A protein surface made largely of loops poses a mixed chemical problem. Its exposed backbone groups need hydrogen-bond partners to replace water, while nonpolar and charged side chains lie close together and call for different neighbors. Such a site occurs on the RnfG subunit of the Na+-translocating ferredoxin:NAD+ oxidoreductase RNF from Polynucleobacter. All structures and effects on binding described here are computed, and none has been tested experimentally.

The target sequence is: MTLSLTLMGGVNPCVIAKTYLSVEEAKQVIFPGKYFSRVKFDISEEIRRELKKISGIHHPLSKSQFWLANDGTWFIVDEVVGKHEMITYAVGINHLGKITEVQILEYNETYGHQIREVSWRNQFIEKDSRHQIRLNHDIANISGATLSCKHVTDGIRRLMALHSLLLRKLKSHDAV

The starting minibinder, of 63 residues, is: MKITLDPEEDFRENLATLIRFLEKAIDSGASKETVERERKNIESFIKQAKAFVANLDDIKKSQ

Here is the predicted structure of the unmutated complex.
């Protein structure tokens, strides 16, 4: 990951990338000692359309990274735009389709760093695709971080919908 | 549906991370319990990776 590119990227010094955990570190912090295999797959246009409807997000998942463990656990790294800059976050989903962890890996906005706080991130734990996962409904806002809260919440809702529509069907094979 | 995998790259990158965690624990003077936990994480990782590679053909058949 190239922090130097972000640090050198603009005339506005407040637009400086802040990477907190690498993808590899996040996997082992969240799931110590667990083996994940990187998975690549195609998402049909029908599913893409449904994801847009559910989440309101128009940018694609093409940069998102998906890892699967033998026990059906998914580790997913995704990006959403906060106010003006990218937010990179990770979600752990267990074999029952429930969120077990949310982490902010990289945050480039000047304000709104409070979304990294455990108290805000814990609101997602144990939710699944049947929950609303919507700001100011089942996910509380943080004053001064509303767009970041909204867009991360929308991103997580998109991933849970994707899990329900597709990823749960990709189960790691019950290799004996 | 097709799944594309790179088990050697996944293994190498993940193992390097776990080794760094163990080294950090040793270098910082962490407790015996902490160092042993990091070592067991590496052992668990290797065991799971071996199981995954052993069953790779089954994974491809389900595509």
């Amino acid at each position: 990951m190239t922090l130097s590119l972000t640090l050198m990227g603009g005339v506005n010094p407040c637009v400086i990338a802040k990477t907190y955990l690498s993808v590899e570190e996040a996997k082992q912090v969240i799931f110590p000692g667990k083996y994940f295999s990187r998975v690549k797959f195609d998402i049909s246009e029908e599913i893409r359309r449904e994801l847009k409807k559910i989440s309101g997000i128009h940018h694609p998942l093409s940069k998102s990274q998906f890892w699967l463990a033998n026990d059906g656990t998914w580790f997913i790294v995704d990006e959403v735009v906060g106010k003006h800059e990218m937010i990179t976050y990770a979600v752990g989903i267990n074999h029952l389709g429930k969120i077990t962890e949310v982490q902010i890996l990289e945050y480039n906005e000047t304000y709104g760093h409070q979304i990294r706080e455990v108290s805000w991130r814990n609101q997602f734990i144990e939710k699944d695709s049947r929950h609303q996962i919507r700001l100011n409904h089942d996910i509380a806002n943080i004053s001064g971080a509303t767009l970041s809260c909204k867009h991360v919440t929308d991103g997580i809702r998109r991933l849970m919908a994707l899990h329900s529509l597709l990823l749960r069907k990709l189960k790691s094979h019950d290799a004996v | 549906m097709k799944i594309t995998l790179d088990p050697e790259e996944d293994f190498r990158e993940n193992l390097a991370t776990l080794i760094r965690f163990l080294e950090k624990a040793i270098d910082s003077g962490a407790s015996k319990e902490t160092v042993e936990r990091e070592r067991k994480n590496i052992e668990s990782f290797i065991k799971q990776a071996k199981a995954f590679v052993a069953n790779l053909d089954d994974i491809k058949k389900s595509q």

The binder presents an N-terminal loop and two helices. The loop runs alongside target Val39 and Lys40, the first helix meets the target helix bearing Gln28, and the second follows the target loop around Tyr35. Every replacement is made in the binder, and each candidate is compared with the reference, the best design up to that point.

The first candidate has leucine in place of Thr17, isoleucine in place of Leu18 and glutamate in place of Ala49, and is predicted to be much the weaker binder. In the reference, positions 17 and 18 rest against target Gln28, and Ala49 against target Tyr35. The candidate has no reliable modeled placement, so any explanation is inference, but a larger, charged side chain could be hard to fit beside that aromatic ring.

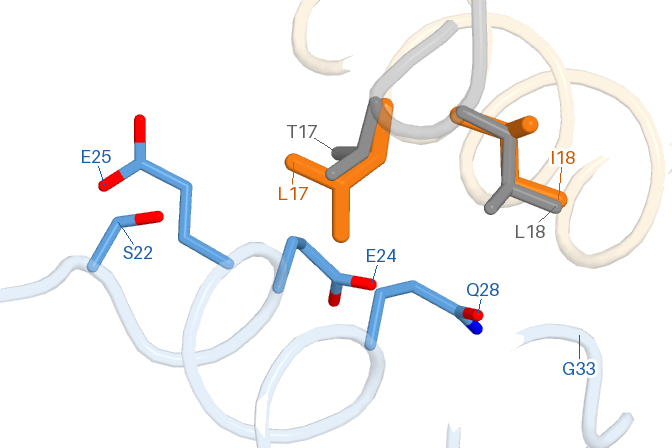
Leucine in place of Thr17 and isoleucine in place of Leu18, overlaid on the earlier pose near target Glu25 and Gln28, with old side chains gray, new ones orange and target residues blue. Each close-up shows one of several predicted models, with close polar atoms joined by dashes; some don't hold up in repeat predictions, and the text doesn't count them.

Asparagine in place of Met1, glutamate in place of Thr4 and alanine in place of Asn14 leave the computed stability of the complex about unchanged. Position 1 keeps target Leu166 but loses Leu170, and position 14 gives up a hydrogen bond to target Lys27. Position 4 still bonds to target Lys40 backbone to backbone, an interaction that needs no particular side chain. The reference stands.

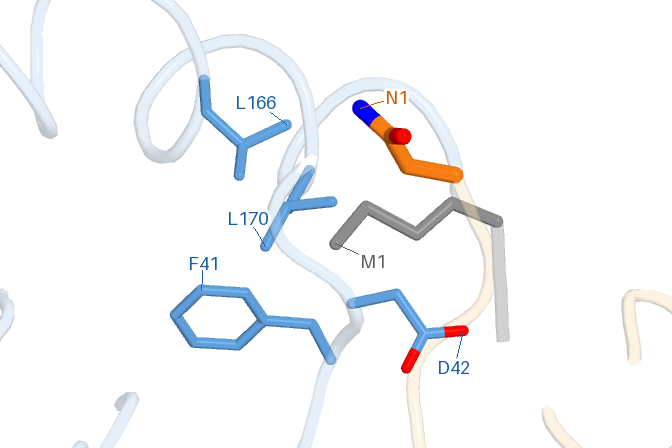
Asparagine in place of Met1, near target Leu166 and Leu170.

With phenylalanine in place of Leu5 and leucine in place of Phe45, predicted binding gets much better. Phe5 offers target Val39 a broader nonpolar face. Leu45 keeps the backbone bond to target Gly33 and the contact with Tyr35, but no longer presses against Gly33. The smaller side chain may let the helices settle, since binder Asn14 and Ser44 gain hydrogen bonds to the backbone of target Phe36 and Gly33, respectively. This candidate becomes the reference.

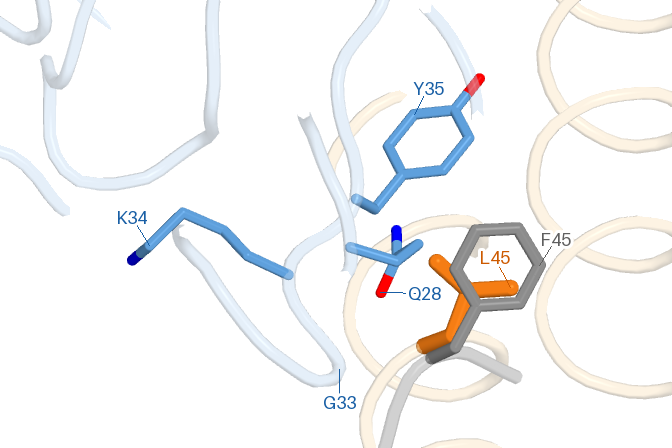
Leucine in place of Phe45, beside target Gly33 and Tyr35.

Combining alanine in place of Asp10, tyrosine in place of Asn14 and tyrosine in place of Phe52 probably impairs binding severely. No dependable pose emerges. Alanine cannot reproduce the hydrogen bonds from Asp10 to target Ser37 and the Arg38 backbone, and tyrosine removes the amide that bonded to target Phe36. The added hydroxyl at position 52 may also crowd a ring already bounded by target Tyr35, Ser37, Leu68, Ala69 and Asn70.

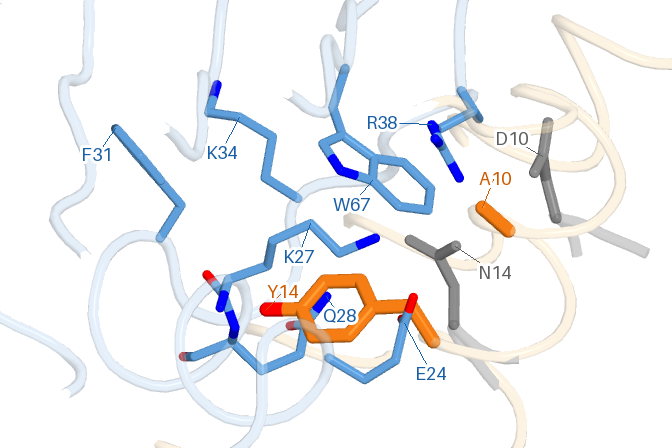
Tyrosine in place of Asn14 and alanine in place of Asp10, overlaid on the earlier pose near target Lys27, Arg38 and Trp67.

If leucine is put in place of both Ile3 and Glu13, binding is likely to be better. Glu13 lay close to target Glu24, and a neutral side chain plausibly relieves the repulsion while scarcely touching that residue. Leu3 keeps the contact with target Leu170 but leaves Val39, and the backbone of binder Pro7 gains a hydrogen bond to target Tyr35. Both replacements pass into the new reference.

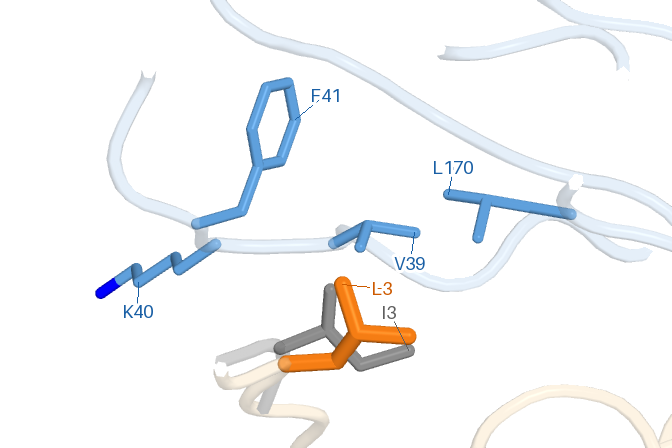
Leucine in place of Ile3, near target Val39 and Leu170.

Given glutamine in place of Leu45 and threonine in place of Asp58, affinity will probably stay put. Gln45 preserves the leucine's contacts and adds a hydrogen bond to the backbone of target Lys34. Against this, Thr58 only grazes target His173, and binder Ser44 and Ser62 lose their bonds to the target backbone. Gains and losses may cancel, and neither replacement is kept.

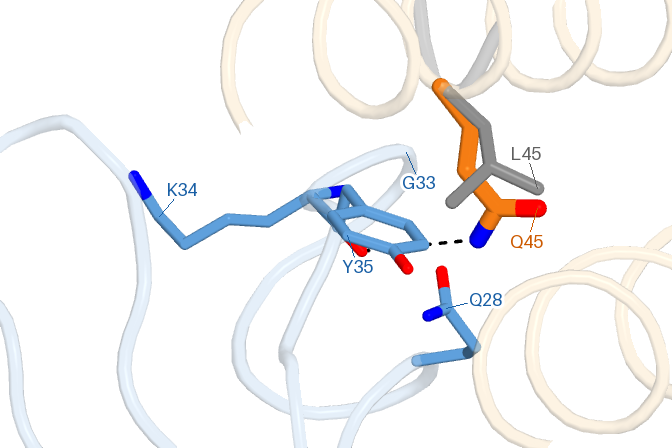
Glutamine in place of Leu45, beside target Lys34 and Tyr35.

A candidate with asparagine in place of Asp10, isoleucine in place of Leu18 and aspartate in place of Glu38 is modeled as a far weaker binder. Its position on the target is uncertain. Asparagine has the shape of aspartate but lacks the charge and turns one acceptor into a donor, which could upset the bonds to target Ser37 and Arg38. Isoleucine, less suited to a helix than leucine, is again a suspect beside target Gln28. Glu38 had hardly any contact to lose.

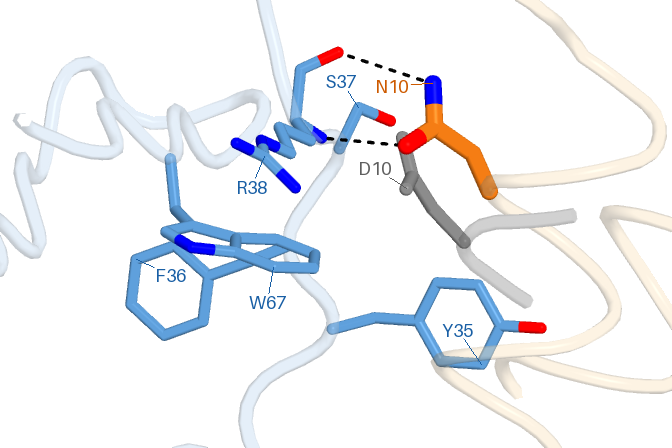
Asparagine in place of Asp10, near target Ser37, Arg38 and Trp67.

Histidine in place of Asn14, together with isoleucine in place of Phe52, is predicted to destabilize the complex greatly. No convincing arrangement is found. A rigid imidazole may miss the backbone of target Phe36, which the asparagine reached, and a branched aliphatic group is unlikely to cover the flat phenyl ring's footprint between target Tyr35 and Asn70.

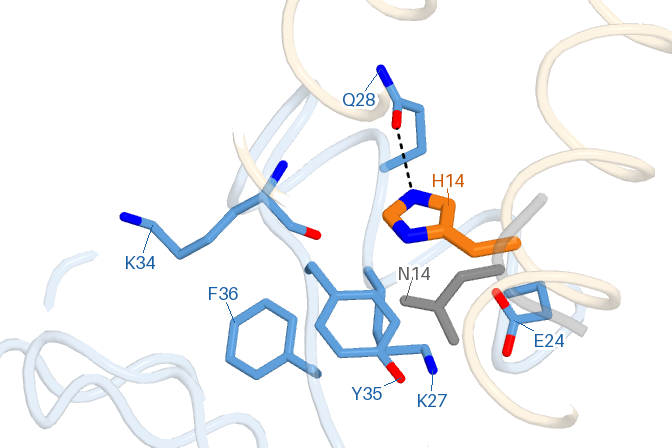
Histidine in place of Asn14, near target Tyr35 and Phe36.

When it comes to glutamine in place of both Asn14 and Glu23, with asparagine in place of Gln48, computed binding gets better. Gln14, longer by one methylene, retains the bond to the target Phe36 backbone and now lies against Lys27 and Phe36 as well as Tyr35. Binder Phe11 also reaches target Tyr35. Position 23 has no lasting contact in either form, and Asn48 keeps only its hydrogen bond to target Gly33. The contacts point to Gln14, although it is not tested alone, and all three replacements enter the reference.

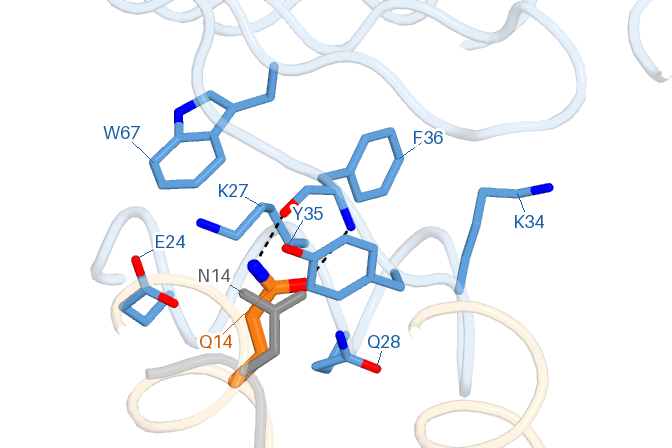
Glutamine in place of Asn14, among target Lys27, Tyr35 and Phe36.

The combination of serine in place of Asp10, tyrosine in place of Phe52 and glutamate in place of Gln63 probably weakens binding a great deal. The modeled binder adopts a different pose, with Ser10 bonded to target His151 and neither Tyr52 nor Glu63 in sustained contact. Since Gln63 only brushed the target, the changes at positions 10 and 52 are the likelier causes.

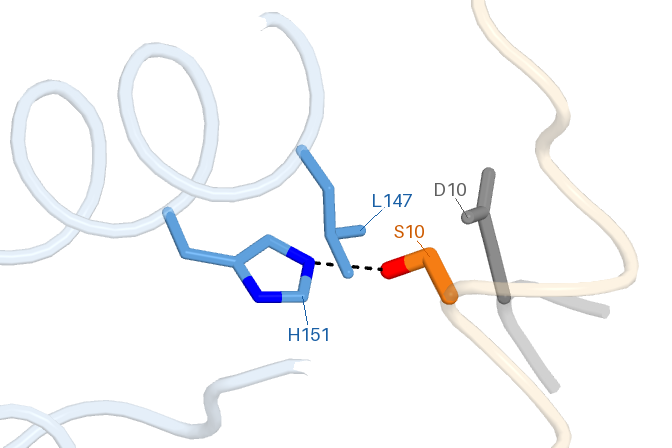
Serine in place of Asp10, near target Leu147 and His151, with the old binder overlaid on the new pose.

If the binder carries histidine in place of Asp10 and serine in place of Gln14, binding is likely to be far poorer. The model finds no trustworthy pose. Both newcomers can form hydrogen bonds, but geometry matters too: histidine is a poor mimic of the carboxylate at target Ser37 and Arg38, and serine is probably too short to reach target Phe36.

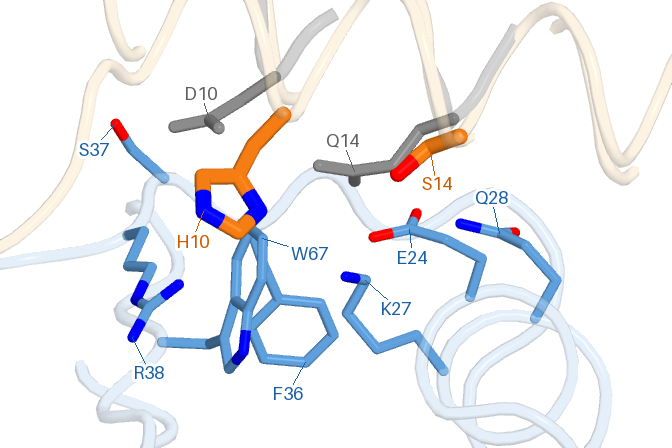
Histidine in place of Asp10 and serine in place of Gln14, overlaid on the earlier pose near target Phe36, Ser37 and Arg38.

With leucine in place of Phe5, glutamine in place of Asn41 and asparagine in place of Ser44, affinity will probably fall sharply. Positions 41 and 44 keep their partners, target Pro32 and Gly33, but the binder's N-terminal loop rearranges. Leu5 loses target Val39, binder Leu3 shifts from target Leu170 to Val39, and the backbone bond from binder Thr4 to target Lys40 disappears. The phenyl ring therefore seems to hold this loop in register.

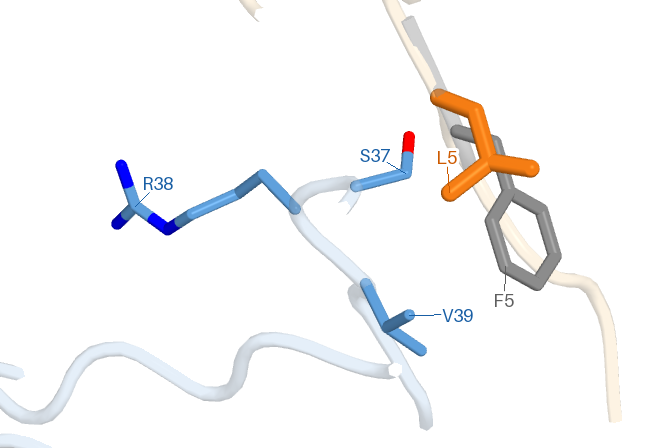
Leucine in place of Phe5, near target Ser37 and Val39.

The candidate bearing glutamate in place of Leu3 and asparagine in place of Gln14 is expected to bind much more weakly, and it cannot be placed with confidence. Asparagine served at position 14 in earlier references, so suspicion falls mainly on Glu3, which would put a charge where leucine lay against nonpolar target Leu170.

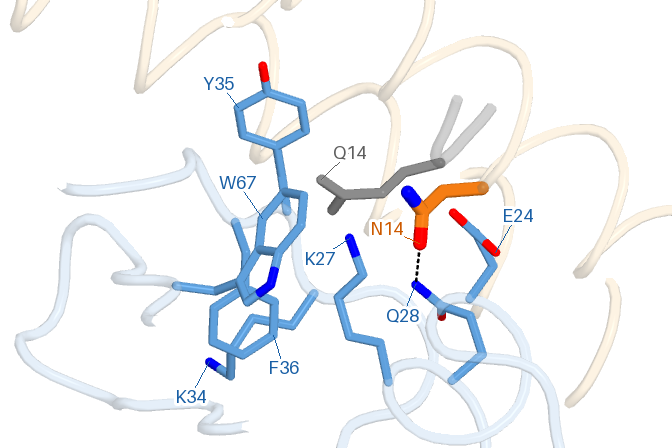
Asparagine in place of Gln14, near target Lys27, Tyr35 and Phe36.

Methionine in place of Lys2 and tryptophan in place of Asp6 strongly destabilize the modeled complex, leaving no credible pose. The original residues only skim the target, Lys2 near its Lys40 to Asp42 stretch and Asp6 near its Ser37 and Arg38. These contacts do not explain the result, although two nonpolar replacements might alter the shape of the binder's loop.

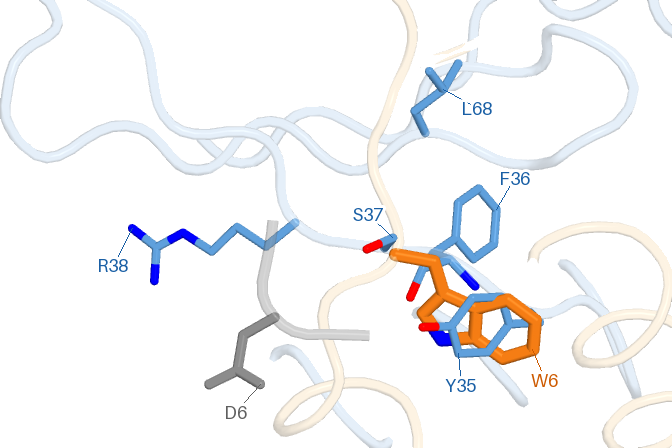
Tryptophan in place of Asp6, overlaid on the earlier pose near target Ser37 and Arg38.

For glutamate in place of Thr4, glutamine in place of Glu38 and phenylalanine in place of Leu45, predicted binding gets much worse. Glu4, tolerated before, keeps the backbone bond to target Lys40, and Gln38 gains a contact with target Leu5. Phe45 again presses on target Gly33, while binder Thr17 loses target Gln28 and binder Asn55 loses target Ser172 and Asp174. The ring may be wedging the helices out of position.

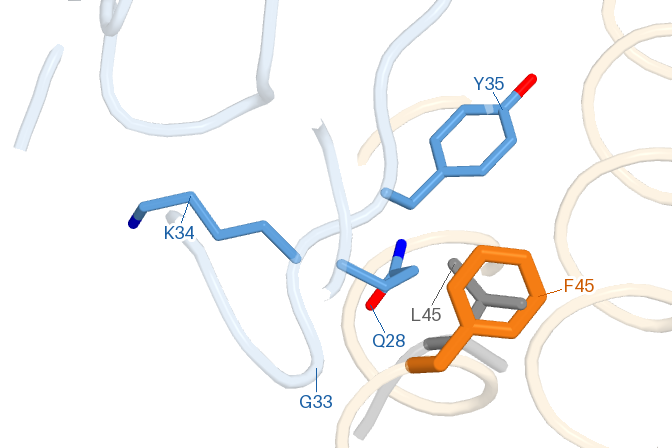
Phenylalanine in place of Leu45, against target Gly33 and Tyr35.

Introducing leucine in place of Gln14, tryptophan in place of Phe52 and phenylalanine in place of Ile59 probably impairs binding greatly. No pose can be relied on. Leucine offers no side-chain hydrogen bond to target Phe36, and the larger rings may not fit where Phe52 met target Leu68 and Ala69, or where Ile59 met target Lys171 and Ser172.

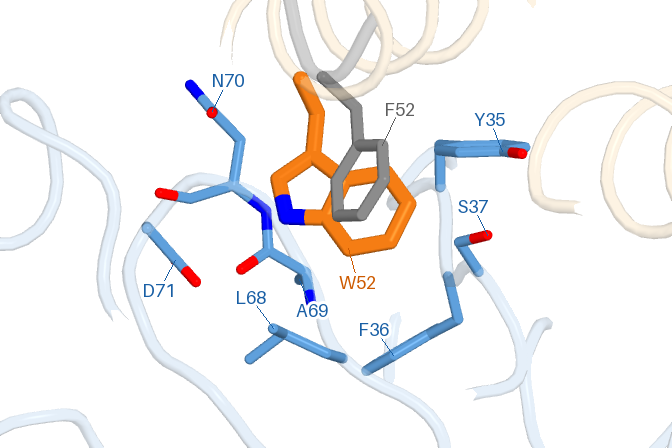
Tryptophan in place of Phe52, overlaid on the earlier pose near target Tyr35, Leu68 and Asn70.

If tryptophan is put in place of both Met1 and Leu45, with tyrosine in place of Asp58, binding is likely to be much poorer. Trp1 retains target Leu166 but loses Phe41 and Leu170, and Tyr58 lacks the aspartate's hydrogen bond to target His173. Trp45, like phenylalanine, bears on target Gly33. Despite a few new contacts, binder Pro7 and Asp10 lose their bonds to target Tyr35 and Ser37, suggesting that the added bulk shifts the first helix.

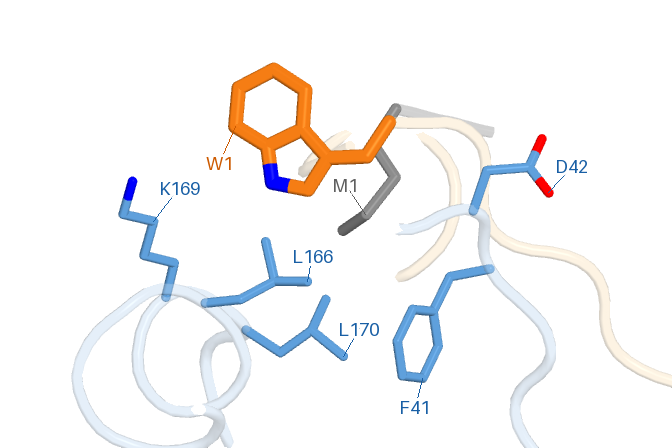
Tryptophan in place of Met1, near target Phe41, Leu166 and Leu170.

With serine in place of Asp6 and valine in place of Asn41, affinity will probably remain about the same. Ser6 stays at the margin of target Ser37 and Arg38, and Val41 rests on target Pro32 as asparagine did. Binder Thr17 and Phe21 lose target Gln28 and binder Leu45 gains target Gly33, with no clear net effect. The reference is retained.

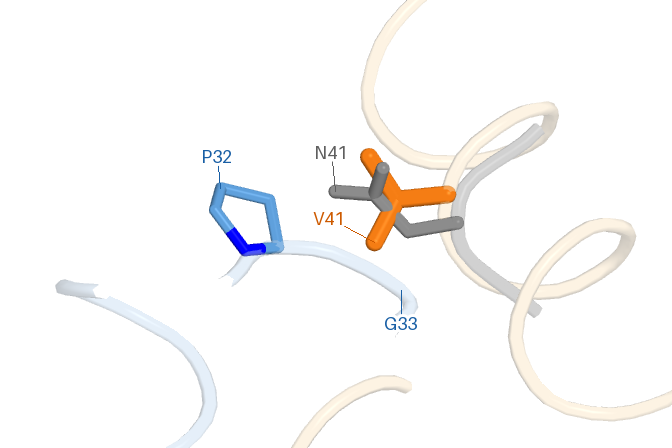
Valine in place of Asn41, beside target Pro32 and Gly33.

The best design overall, predicted to bind far better than the start and with a confidently modeled interface, carries Leu3, Phe5, Leu13, Gln14, Gln23, Leu45 and Asn48: MKLTFDPEEDFRLQLATLIRFLQKAIDSGASKETVERERKNIESLIKNAKAFVANLDDIKKSQ

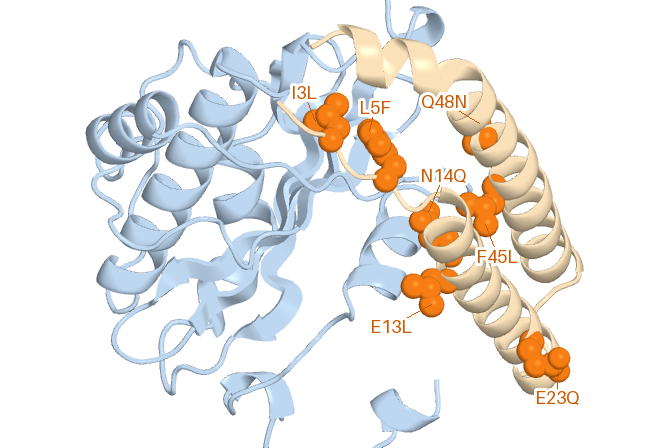
The final complex, with the target pale blue, the binder pale orange and side chains that differ from the start shown as orange spheres.

The predictions favor a binder that pairs precisely placed polar groups with nonpolar side chains of the right size, although no replacement was examined alone. They favor aspartate at binder position 10, bonding to target Ser37 and Arg38, and an amide at 14, preferably glutamine, reaching the target Phe36 backbone. Phenylalanine suits position 52, between target Tyr35 and Asn70, and position 5, on target Val39. Leucine suits position 3, against target Leu170, and position 45, against target Tyr35, where glutamine also appears tolerable. A neutral residue is preferred at 13, near target Glu24.

The same predictions argue against replacing Asp10 or Phe52, even with close relatives, and against a ring at 14 or 45, a charge at 3 or 49, isoleucine at 18 or tryptophan at 6. Position 4, which binds through its backbone, and position 41, beside target Pro32, appear to allow more freedom.